The target was the Firmicutes-type C-terminal domain-containing TetR transcriptional regulator from Staphylococcus, represented by this sequence: MMINIILLSEIEEILTHLYEERQKIDQQFAKEDMLNVEVFQQLFEVLEPYSETIRLLLGHNGDSSFEMKIKNEIGKRFINLGELHHVSKVREDLVKEYLYVILIKTFQYWSANKDSIDVREVASTMRDIQLKGIRKTIGL

The starting design was a 64-residue minibinder: SRRRWEYRDFDNREDYLEYDQEFFRDFFEDALDDGDDGIASYFYVLFLSLFFDLAIIIIVVLSS

The site was largely helical. The binder's second helix lay along a hydrophobic surface that included target F40, L43, L47, L103 and F107, while its first helix and the preceding loop met a more polar region around target Y19, R22, Q23 and D26. Binder D20 and D53 formed salt bridges with target R22 and R77. All structures and changes in binding came from prediction, not measurement. Below, "position" always refers to the binder.

The first design combined F to I at position 10, which lay against target Y19 and Q23, with F to Y at position 23, against target D26. It outperformed the start in silico by a wide margin, and both substitutions were kept. Each new residue retained its predecessor's partners, and binder L17 gained contact with target R77, but the contacts did not clearly explain the gain.

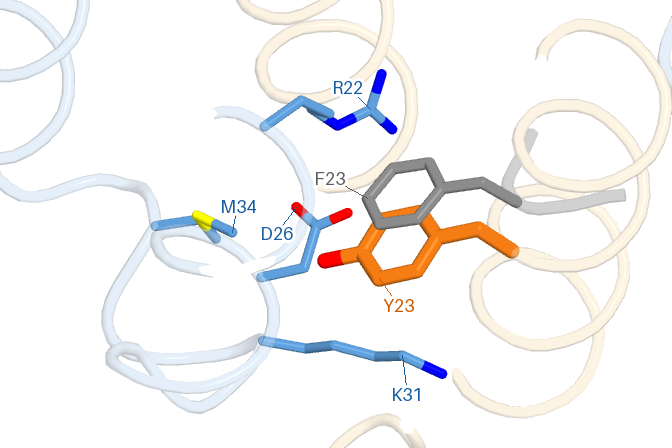
F to Y at position 23 near target D26 and K31, with the old side chain gray, the new one orange and target residues blue. In every panel, a dashed line is a polar contact in that particular model; the text follows the consensus of the predictions, so the two can differ.

N to L at position 12, which had grazed target Y19, was paired with F to Y at position 52, seated among target L18, R22, L43, V46 and L47. This design greatly underperformed the best design so far in silico. The leucine reached target L15 and Y19, and the tyrosine hydrogen-bonded to the backbone of target L18, but the binder's loop lost bonds to target Q23 and Q27. Burying a hydroxyl among mostly nonpolar residues may also have been costly.

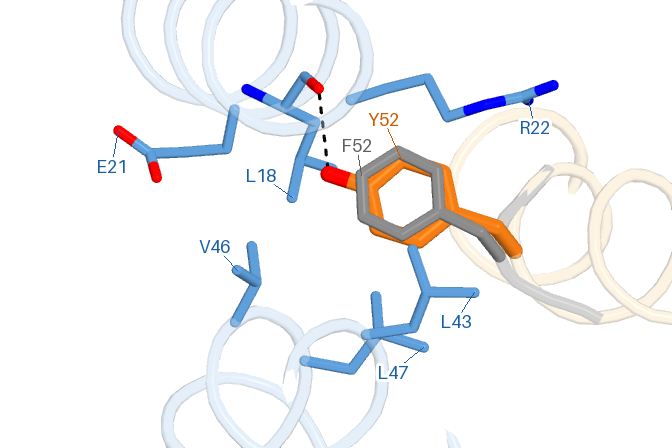
F to Y at position 52, with target L18, R22, L43 and L47.

Next came L to K at position 54, which touched target I104 and F107, and V to R at position 61, which touched target F66, K69 and I70. The pair underperformed severely in silico. No reliable pose emerged, plausibly because both substitutions brought positive charge to largely hydrophobic surfaces.

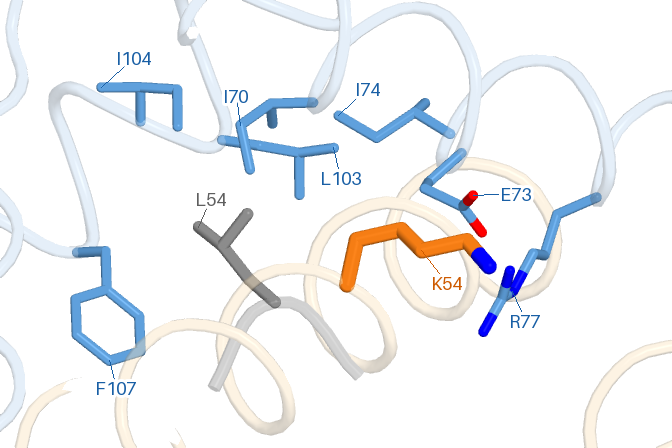
L to K at position 54, overlaid on the earlier pose, with target I104 and F107.

The tyrosine at position 16 rested on target Y19 and R22 and hydrogen-bonded to the latter. Y to L there, together with D to N at position 30, a salt-bridge partner of target K31, underperformed in silico. The leucine retained only target Y19, and the asparagine scarcely reached K31. Either the missing ring or the missing charge could have been responsible.

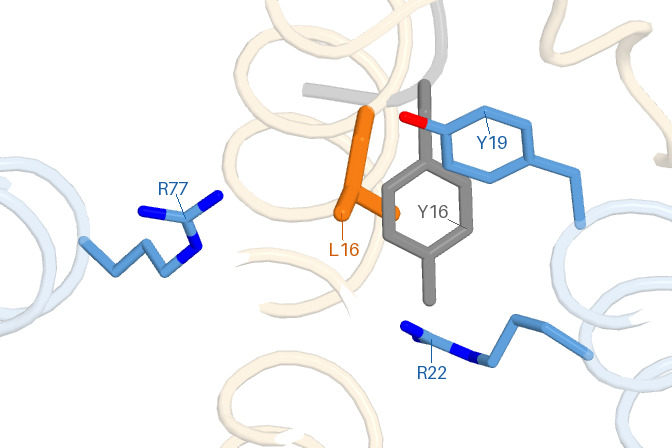
Y to L at position 16, with target Y19, R22 and R77.

Another design joined R to K at position 25, which bonded to target N80 and E83, with L to D at position 48, which contacted target V39, F40 and L43. In silico it underperformed heavily, and the binder could not be placed with confidence. A carboxylate in that nonpolar patch seemed the likelier cause, since lysine preserved the charge at position 25.

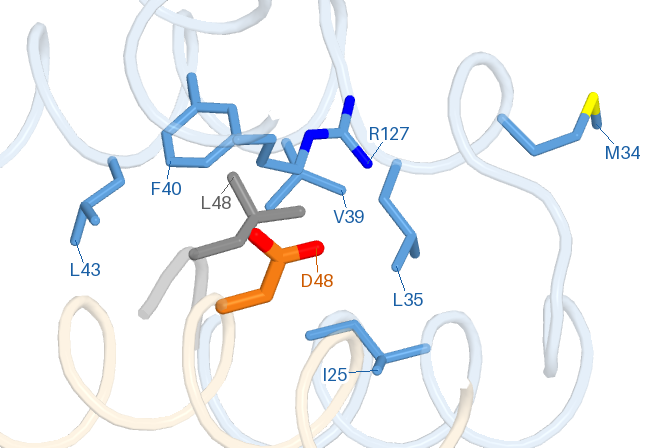
L to D at position 48, with target V39, F40 and L43.

The same arginine, facing target N80 and E83, was changed in a design carrying R to S at position 25 and Y to E at position 44, whose ring lay on target L35 and R127. The result was a large underperformance in silico, with no dependable pose. Loss of the ring's packing, the arginine's polar bonds or both may have accounted for it.

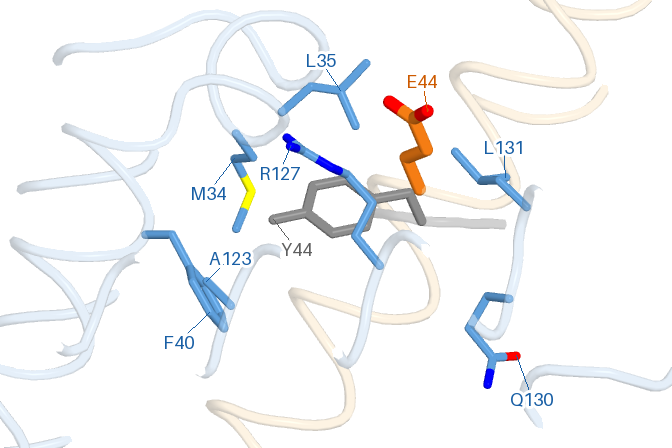
Y to E at position 44, with target L35, F40 and R127.

Q to R at position 21, in marginal contact with target K76, I79 and N80, accompanied L to M at position 46, against target F78. The design performed about as well in silico as the best design so far and was not retained. The arginine found no stable partner and the methionine shifted to target R77, suggesting some latitude at both positions.

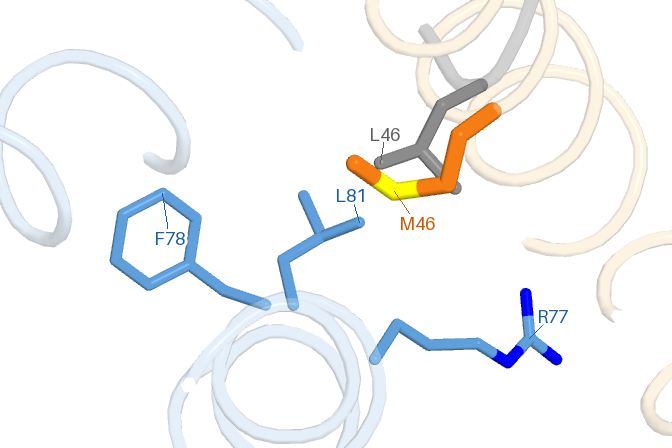
L to M at position 46, with target R77, F78 and L81.

Y to F at position 16, beside target Y19 and R22, was combined with Y to F at position 23, restoring the original residue against target D26. Together they outperformed the best design so far in silico and were carried forward. Both rings kept their packing partners, although the hydrogen bond to target R22 disappeared, and binder F27 and F28 gained target M34 and L81, respectively. The ring at position 16 thus appeared to matter more than its hydroxyl.

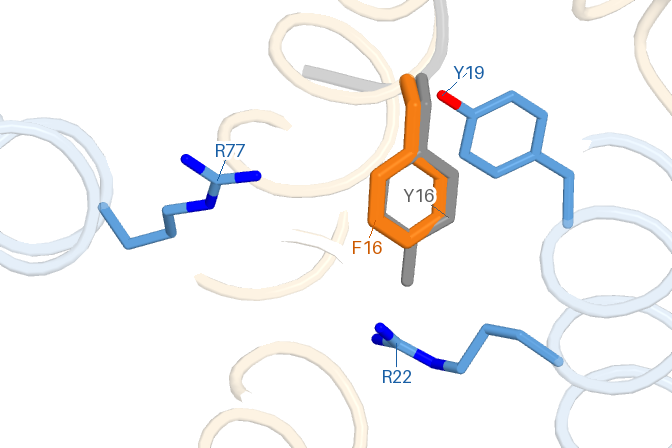
Y to F at position 16, with target Y19, R22 and R77.

On this background, R to D at position 2, which had no regular target partner, was tested with F to M at position 28, which touched target L81 and L84. The design underperformed in silico. The aspartate stayed free and the methionine kept both leucines, but other contacts lapsed, including that of binder L17 with target R77. A flexible chain may have supported the first helix less well than a ring.

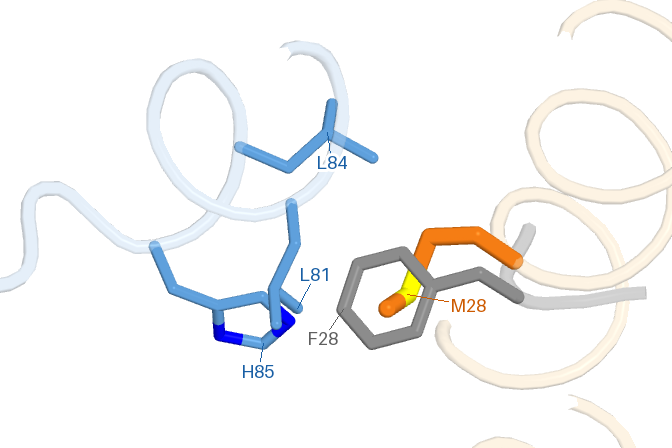
F to M at position 28, with target L81, L84 and H85.

Binder Y19 lay against target R22 and Q23 and hydrogen-bonded to target D26, while binder I56 met target L15, L18 and Y19. With Y to W at position 19 and I to Y at position 56, the design underperformed drastically in silico. Its pose was uncertain, so crowding by the larger side chains remained a conjecture.

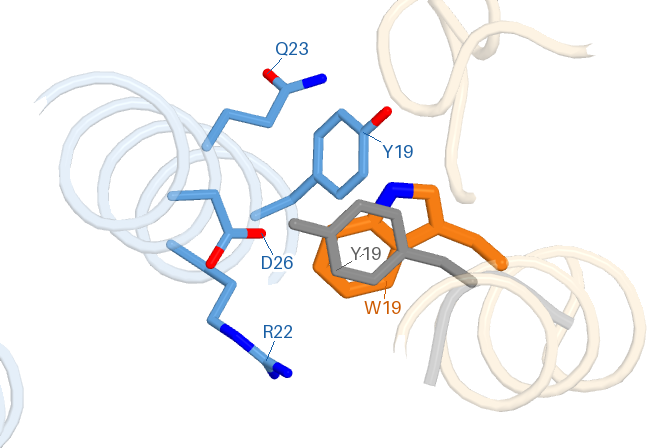
Y to W at position 19, with target R22, Q23 and D26.

F to E at position 16, which rested on target Y19 and R22, was paired with R to S at position 25, then without a persistent target contact. A large underperformance in silico followed, and no trustworthy pose was obtained. Although glutamate could in principle pair with target R22, the result again suggested a preference for an aromatic ring there.

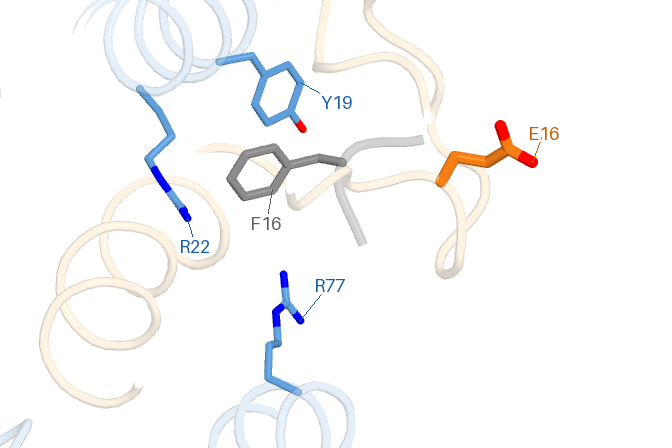
F to E at position 16, overlaid on the earlier pose, with target Y19, R22 and R77.

R to L at position 4, which brushed target Q27, came with F to V at position 28, against target L81 and L84. In silico, this design underperformed by a wide margin. The leucine made no lasting contact and the valine kept both partners, but the first helix lost contacts with target R22, K76 and R77. The smaller, β-branched valine may have altered how that helix sat.

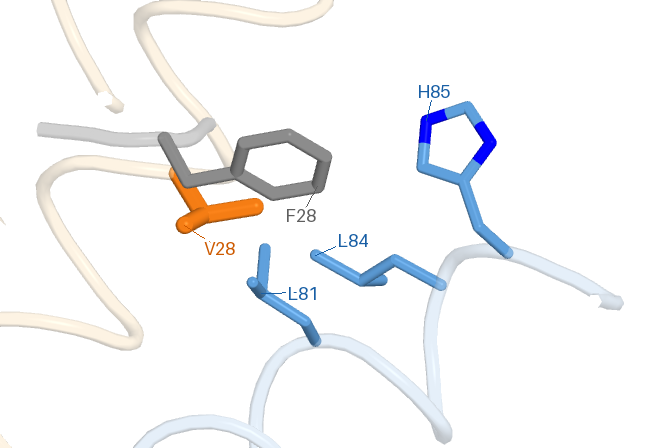
F to V at position 28, with target L81, L84 and H85.

The next design carried F to Y at position 24, against target R77, and F to R at position 47, among target I102, L103, T106 and M126. It strongly underperformed in silico. The tyrosine stayed on R77, whereas the arginine met target L99 and Q130 instead of the former partners, probably because its charge suited that mostly nonpolar pocket poorly.

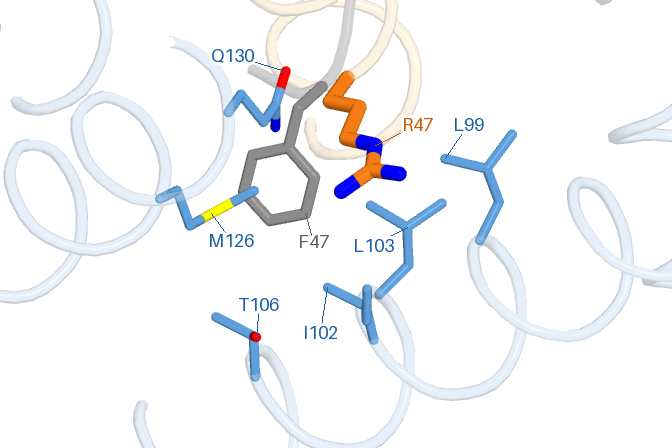
F to R at position 47, with target L99, I102, M126 and Q130.

A to G at position 40, only lightly touching target L131, was combined with Y to L at position 44, which contacted target L35, F40 and R127. The combination greatly underperformed in silico. The leucine kept those partners and added target M34, but binder L17 lost target K76 and R77. Local contacts offered little explanation, though glycine may have destabilized the helix and leucine may have filled the site less fully.

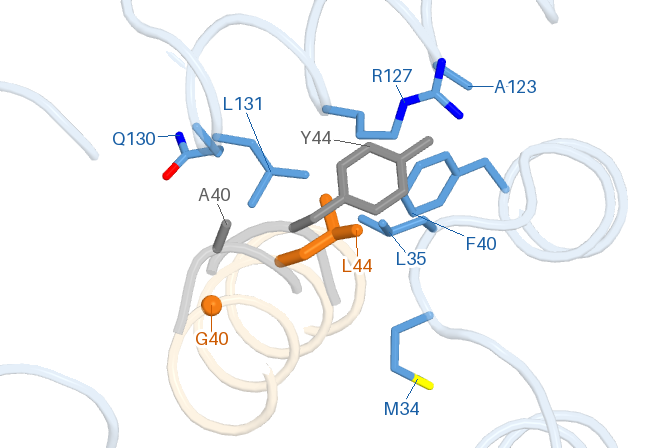
Y to L at position 44 and A to G at position 40, with target L35, F40, R127 and L131.

F to V at position 28, beside target L81 and L84, recurred with V to A at position 61, beside target F66 and K69. This design underperformed in silico. The valine retained only L84, while the alanine kept its partners and formed a backbone hydrogen bond to K69. Reduced packing at position 28 was a plausible cause, although that substitution was never tested alone.

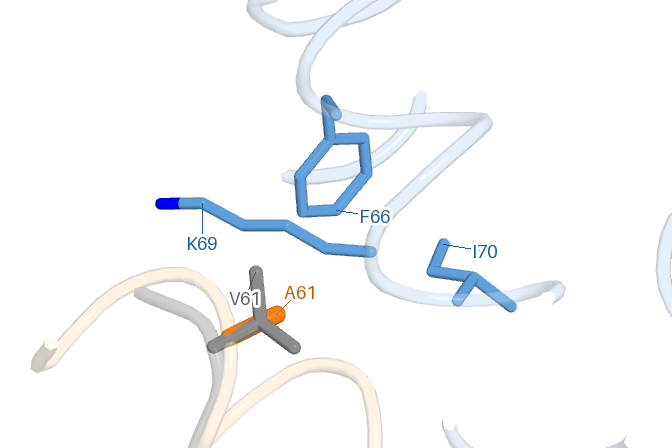
V to A at position 61, with target F66, K69 and I70.

A broader design introduced E to R at position 6, R to Y at position 13, F to L at position 24 and S to A at position 49. The phenylalanine had lain on target R77, and the others had only skimmed the target, position 6 at Q23 and Q27, position 13 at Y19 and position 49 at R22. The design outperformed the best design so far in silico, and all four substitutions were kept. The new tyrosine lay against target E73 and hydrogen-bonded to E73 and R77, while its backbone bonded to target Y19. The other three positions kept their contacts, making the tyrosine a likely but unproven contributor.

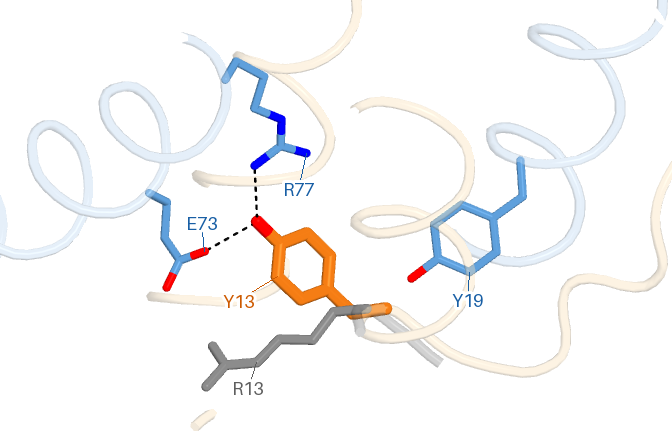
R to Y at position 13, with target Y19, E73 and R77.

L to Y at position 48, against target F40 and L43, was then tested with S to W at position 63, against target I11. Performance in silico was essentially unchanged, and neither was kept. The tyrosine extended to target R22, I25, M34 and V39 and hydrogen-bonded to target D26, while the tryptophan added target L7. The extra contacts brought no evident gain in predicted binding.

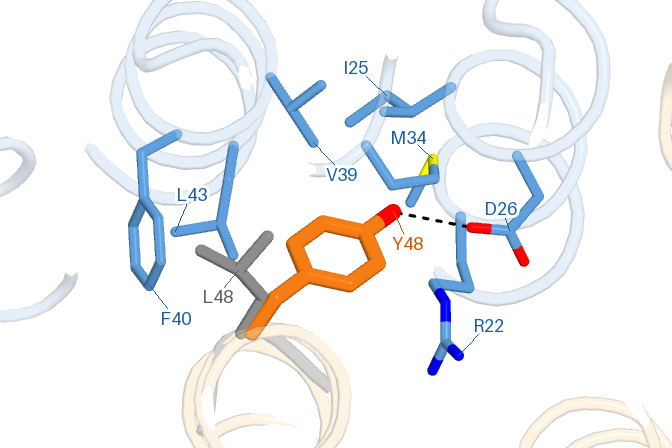
L to Y at position 48, with target D26, M34, F40 and L43.

Another design combined R to H at position 8, F to I at position 52, A to S at position 55 and V to I at position 61. The original residues had, respectively, made a backbone bond to target Q23, filled the pocket around target L18, L43 and V46, grazed target L47 and I54, and touched target F66 and K69. It roughly matched the best design so far in silico without replacing it. The backbone bond persisted, position 52 lost target L18 and V46, and positions 55 and 61 gained packing against target I54 and I70, respectively, perhaps in compensation.

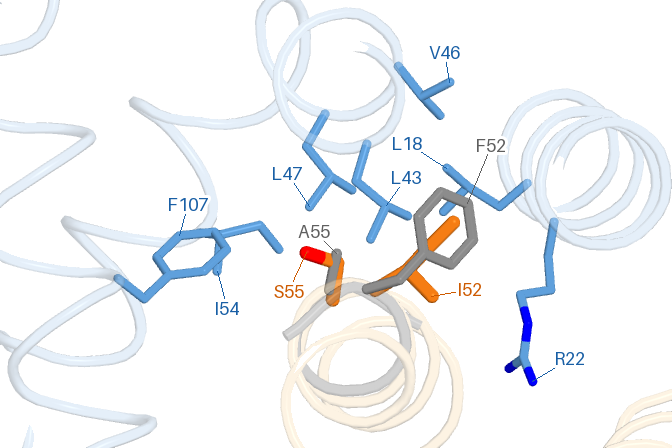
F to I at position 52 and A to S at position 55, with target L18, L43, L47 and I54.

Y to F at position 7 and R to Y at position 8, both beside target Q23, were joined by D to E at position 20, which bridged target R22 and R77, and F to G at position 51, enclosed by target residues including F40, F44, F107 and W110. The design came out about level in silico and was not adopted. Position 8 kept its backbone bond, position 7 lost target Q27, the glutamate bridged only R22, and the glycine hardly reached the pocket. The contacts did not explain why losing so large a ring was tolerated.

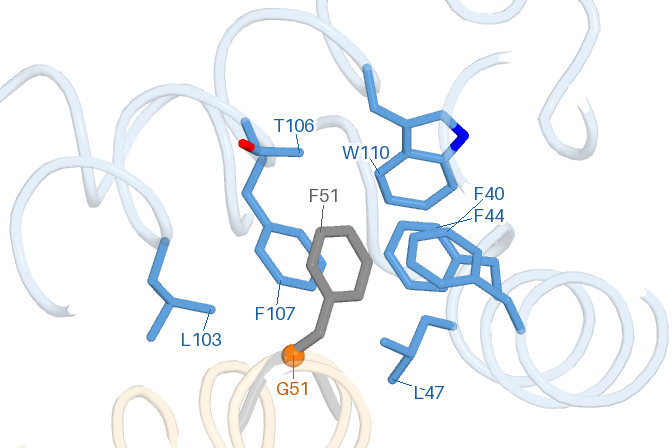
F to G at position 51, with target F40, F44, F107 and W110.

The best design overall differed from the start by E to R at position 6, F to I at position 10, R to Y at position 13, Y to F at position 16, F to L at position 24 and S to A at position 49. It far outperformed the start in silico and had a confidently predicted interface. Its sequence was: SRRRWRYRDIDNYEDFLEYDQEFLRDFFEDALDDGDDGIASYFYVLFLALFFDLAIIIIVVLSS

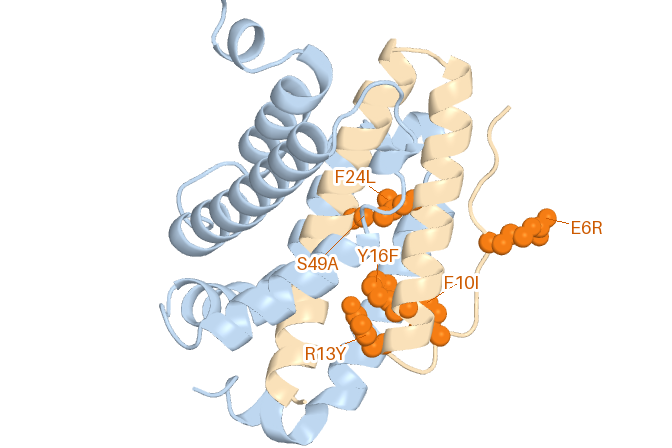
The final complex, with the target pale blue, the binder pale orange and side chains that differ from the start shown as orange spheres.

Taken together, the predictions favored a second helix that presented uncharged, mostly hydrophobic side chains to the target's nonpolar surface: tyrosine at position 44, phenylalanine at 47, leucine or tyrosine at 48, phenylalanine or isoleucine at 52, and aliphatic residues at 54, 56 and 61. Phenylalanine at position 51 was extensively packed, yet proved replaceable in one combination. In the first helix, they favored phenylalanine at positions 16 and 28 and hydrogen-bonding tyrosines at 13 and 19. The best design also kept acidic residues at positions 20 and 53, facing target R22 and R77, and at 30, facing target K31.

The predictions disfavored designs with charge at positions 16, 44, 47, 48, 54 or 61, tyrosine at 52, a nonaromatic residue at 16, 28 or 44, or larger residues at 19 and 56 together. Because substitutions were always made in combination, each of these preferences remained an inference.